# Substitutions in a minibinder against bovine adenovirus 4 protease

One lysine on a strand of the bovine adenovirus 4 protease meets two parts of this 79-residue minibinder: its charge attracts the first helix, while its backbone pairs with the third strand. All structures and binding changes here are computed, not measured.

Target: MSGTSESELKHLLSSLHLTYGFLGTFDCRFPGFLQKNKVQTAIVNTGPREKGGVHWVAMAWDPIYYKMYIFDPLGWKESQLQSLYNYSYQSMLKRSALTESERCITVEKNTQSVQCTCSGACGLFCVFFLYCFYKYRGKAFNNELFQSLNGASPSLTPSDPSSLHKNQDILYDFFICKSSYFRHNKKMLISNTKLGLIKSH

Starting binder: GPEVPADIIEEARDLIRVFRVFARRAPGGTRYFFLESVELTASRDNRYYTLTLRAREIRPEDVERAEEEPIRIRARKEQ

That lysine is Lys109. Target residues named here are numbered above 70, binder residues below 60. Each mutant is compared with the reference, the best design so far, which is initially the starting binder.

## R13L and T52I

Is the R13L/T52I mutant going to bind the target worse?

Prediction: Yes, slightly. Helix position 13 makes no lasting contact as arginine or leucine. On strand 3, Thr52 grazes target Cys104, Ile105 and Thr106, and Ile52 only the last two. Such faint contacts explain little.

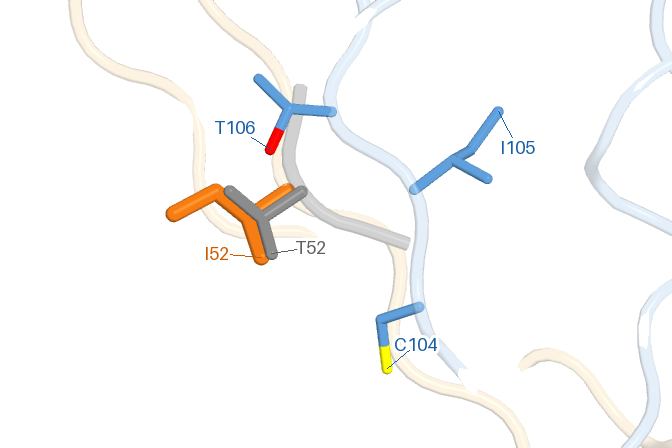
T52I beside target Cys104, Ile105 and Thr106, with the old side chain gray, the new orange and target residues blue. In every panel, a dashed line is a polar contact in that particular model; the description keeps to bonds found in a majority of the models.

## D14Q and L53T

Consider D14Q with L53T. Does the pair raise, lower or preserve binding?

Prediction: Roughly preserves it. Either residue at helix position 14 skims target Gln90. Thr53 gives up leucine's packing and backbone pairing with Ile105 but still hydrogen-bonds to that backbone, which may compensate.

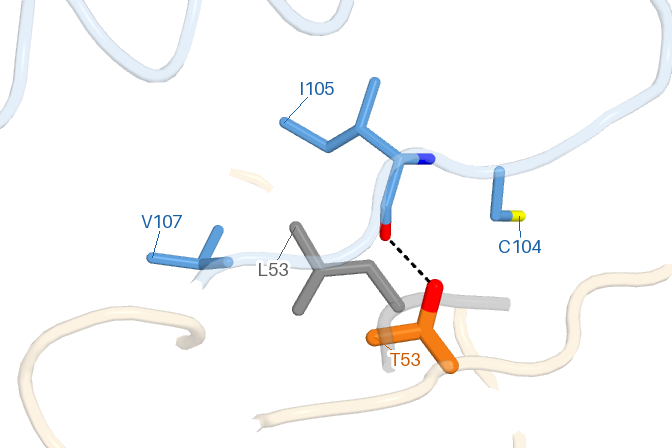
L53T with target Cys104, Ile105 and Val107.

## F22W and Y48N

Does F22W/Y48N leave affinity intact?

Prediction: No, it drops slightly. On strand 1, the larger Trp22 lies against target Lys94 and Leu98 instead of Ala97 and Thr99. On strand 3, Asn48 retains Phe141 and hydrogen-bonds to Glu108, but lacks tyrosine's packing against Glu108 and Asn142. Either substitution could be responsible.

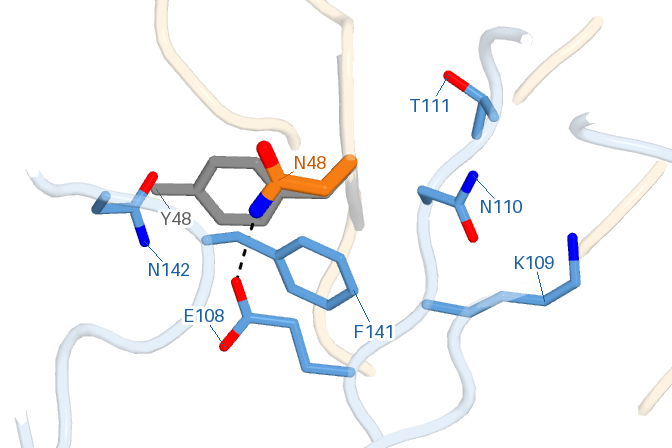
Y48N among target residues including Glu108, Phe141 and Asn142.

## E11D and T50P

Does E11D/T50P confer improved recognition of the target?

Prediction: No, recognition is far worse. In the reference, Glu11 forms a salt bridge with target Lys109, and Thr50 hydrogen-bonds to Glu108. The mutant cannot be placed reliably, so its contacts are unknown. Proline, rigid and lacking an amide hydrogen, plausibly distorts the pairing strand, though it is not tested alone.

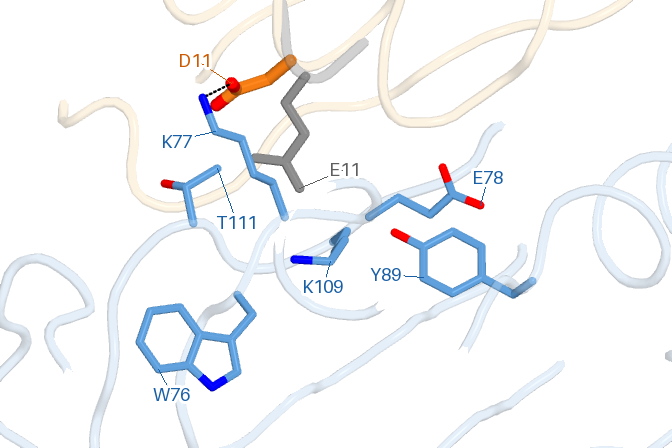
E11D with target residues including Lys77, Tyr89 and Lys109.

## R31K, Y49Q and L51T

Is this triple mutant going to bind worse?

Prediction: No, about equally, although the binder shifts. Gln49 loses tyrosine's packing against target Lys109 and Thr111, and Lys31 on strand 2 approaches the likewise positive Arg103. Positions 49 and 51 keep their backbone bonds to Lys109 and Val107, suggesting that the pairing tolerates polar side chains.

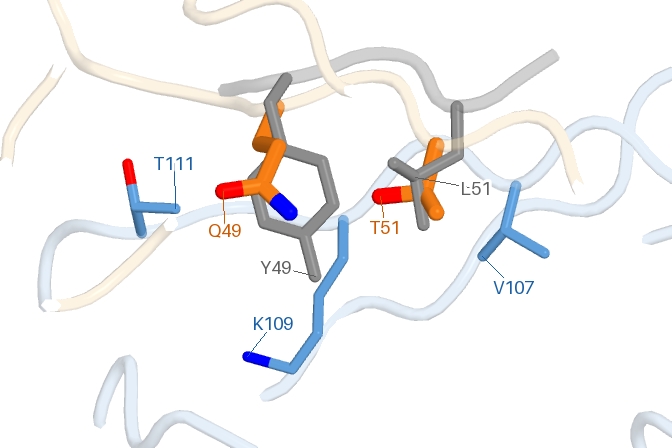
Y49Q and L51T with target Val107, Lys109 and Thr111.

## L15Q and R24H

Consider L15Q with R24H. Is binding raised, lowered or preserved?

Prediction: Largely preserved. In the helix, Gln15 trades leucine's packing against target Tyr89 for a hydrogen bond to Gln90. On strand 1, the shorter His24 retains Leu98 but loses arginine's bonds to the backbone of Lys94, Arg95 and Ala97. A new salt bridge from Glu10 to target Lys77 may offset this.

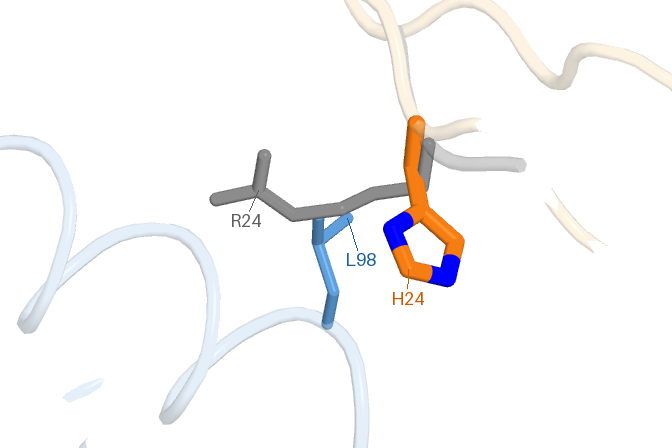
R24H near target Leu98, with the old binder laid onto the new pose.

## D14L and F33Y

Does D14L/F33Y leave affinity intact?

Prediction: Yes, it is about the same. Leu14 stays at the fringe of the interface. On strand 2, Phe33 only brushes target Thr99, whereas Tyr33 rests against Leu98 and Arg103, with no evident net benefit. The starting binder remains the reference.

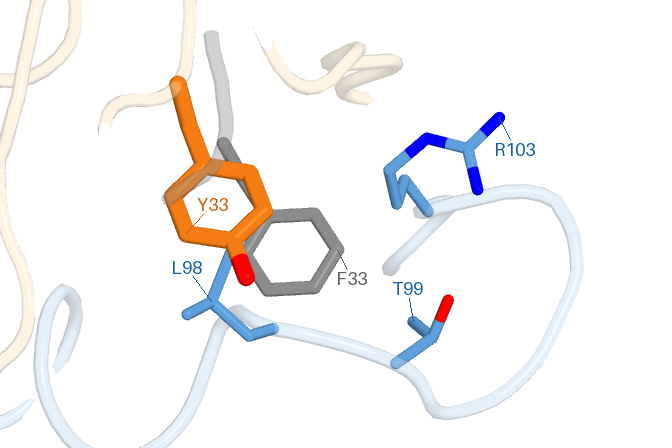
F33Y with target Leu98, Thr99 and Arg103.

## T50S

Does T50S confer improved recognition?

Prediction: Yes, recognition improves, and this mutant becomes the reference. Ser50 keeps threonine's hydrogen bond to target Glu108 and now also packs against it. Removing a methyl group may let the strands settle together. The helix also gains a salt bridge, from Asp7 to target Lys77.

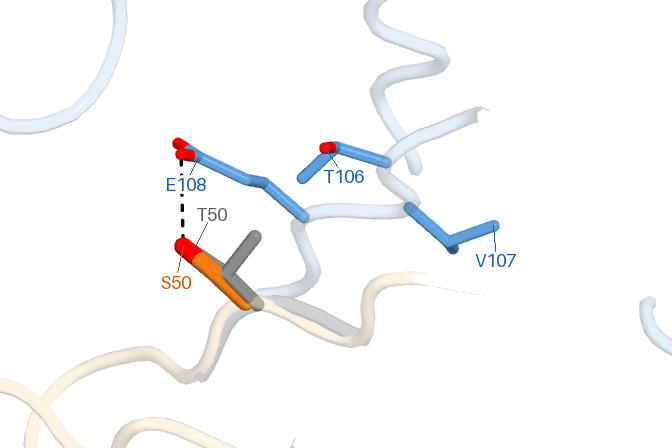
T50S with target Thr106, Val107 and Glu108.

## D14Q, F19E and Y48T

Is the D14Q/F19E/Y48T mutant going to bind worse?

Prediction: Yes, worse. In the loop after the helix, Phe19 covers target Leu93, Lys94 and Thr99, while Glu19 offers only a backbone hydrogen bond to Lys94. Gln14 gains bonds to Ser79 and Gln90, and Thr48 to Glu108, so replacing hydrophobic packing with a charge at position 19 is the likeliest cost.

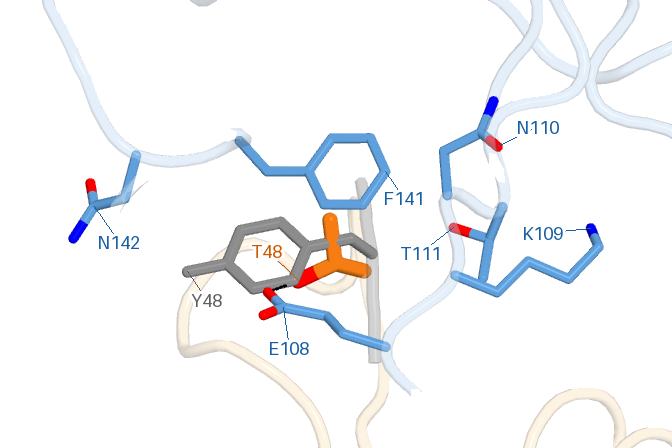
Y48T among target residues including Glu108, Lys109 and Phe141.

## E11D and V18E

Consider E11D with V18E. Does the pair raise, lower or preserve binding?

Prediction: Raises it, and both substitutions join the reference. The shorter Asp11 exchanges hydrogen bonds to target Tyr89 and Gln90 for a salt bridge with Lys109, which Glu11 lacks in the T50S design. In the loop, Glu18 keeps valine's contact with Gln90 but releases Lys94. Neither earns sole credit, but the result points to proline as the problem in E11D/T50P.

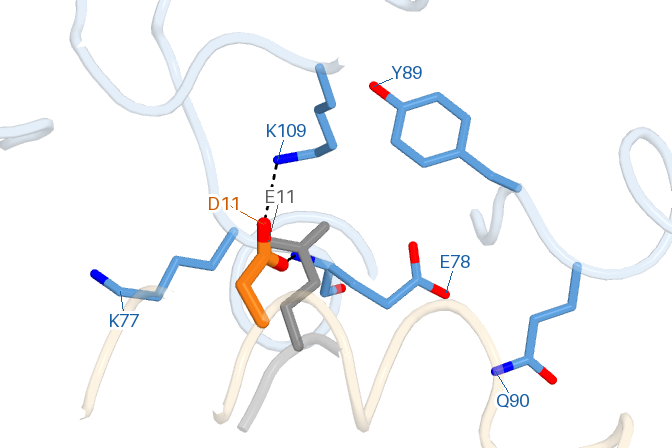
E11D with target Lys77, Glu78, Tyr89, Gln90 and Lys109.

## R24L and L53F

Does R24L/L53F leave affinity intact?

Prediction: No, affinity drops. Leu24 lies along target Thr99, Glu100 and Ser101 but cannot replace arginine's hydrogen bond to the Thr99 backbone. The bulkier Phe53 meets Ile105 and Val107 instead of Leu98 and loses backbone pairing with Ile105. Losing hydrogen bonds at both positions may outweigh the new packing.

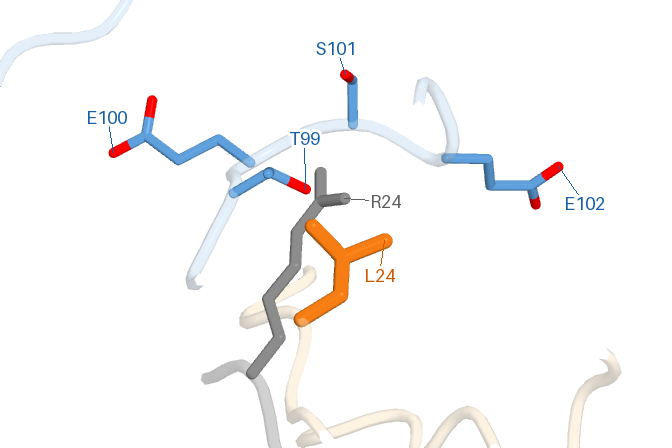
R24L near target Thr99 to Glu102, with the old binder laid onto the new pose.

## F19L and Y49F

Does F19L/Y49F improve recognition of the target?

Prediction: Yes, slightly, and both are carried forward. Leu19 still covers target Leu93 and Lys94, though no longer Leu98. Phe49 reproduces tyrosine's contacts with Lys109 and Thr111, so the hydroxyl seems dispensable. This accounts for tolerance better than for the gain.

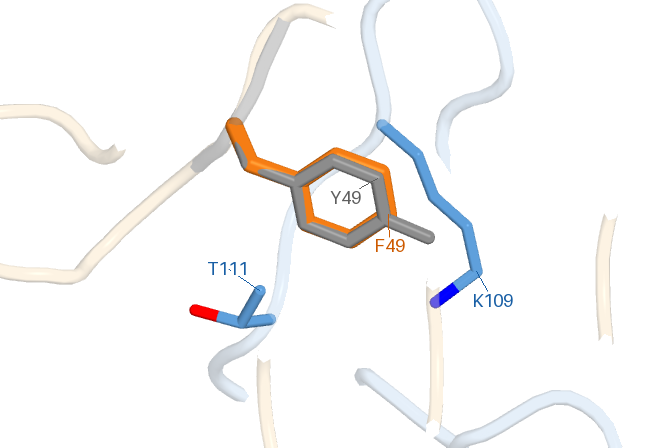
Y49F with target Lys109 and Thr111.

## E18N, F34L and A55F

Is this mutant going to bind the target worse?

Prediction: No, about equally, so the reference stands. Asn18 hydrogen-bonds to target Gln90 without glutamate's packing, and position 34 stays outside the interface. On strand 3, Phe55 reaches Leu98 and Ile105, which alanine does not, yet the added hydrophobic contact brings no net advantage.

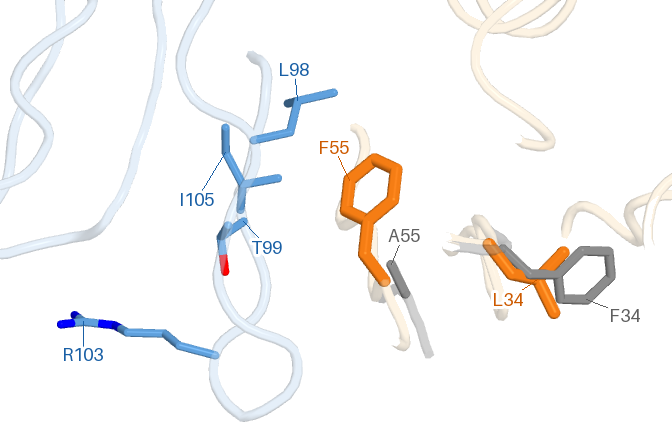
A55F and F34L with target Leu98, Thr99, Arg103 and Ile105.

## R13Y, F22V and T30I

Does R13Y/F22V/T30I confer improved recognition?

Prediction: Yes, slightly, and all three are kept. The small Val22 gives up phenylalanine's packing against target Ala97 and Leu98 and merely grazes Lys94, while binder Arg24 picks up Ala97. Positions 13 and 30 make no persistent contact before or after, so the gain has no clear explanation.

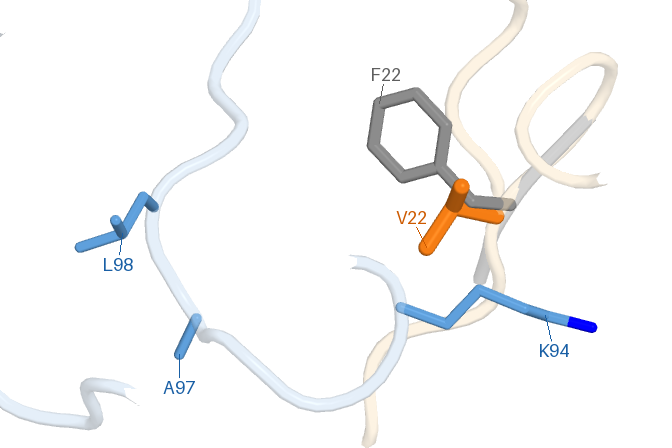
F22V with target Lys94, Ala97 and Leu98.

## What this target wants

The best design combines E11D, R13Y, V18E, F19L, F22V, T30I, Y49F and T50S, and is predicted to bind far better than the start.

Final binder: GPEVPADIIEDAYDLIRELRVVARRAPGGIRYFFLESVELTASRDNRYFSLTLRAREIRPEDVERAEEEPIRIRARKEQ

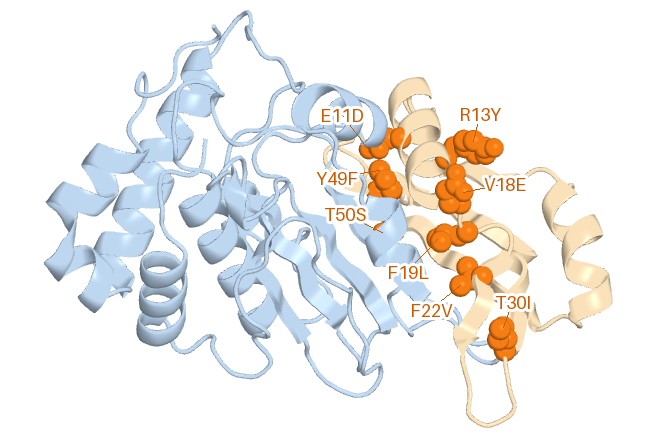
The final complex, with the target pale blue, the binder pale orange and side chains that differ from the start as orange spheres.

The predictions favor a binder strand whose positions 47, 49, 51 and 53 pair with the backbone of target Thr111, Lys109, Val107 and Ile105. Serine at 50, facing Glu108, is the only substitution shown to help alone. Tyr48 is worth keeping against Phe141, while position 49 suits phenylalanine but tolerates a polar residue.

Beyond that strand, they favor a short acid at 11 near target Lys77 and Lys109, a hydrophobic residue at 19 against Leu93, and a side chain capable of hydrogen bonding at 24.

The predictions argue most strongly against proline at 50. More tentatively, because these substitutions come in groups, they disfavor glutamate at 19, tryptophan at 22, small polar residues at 48, and leucine at 24 combined with phenylalanine at 53.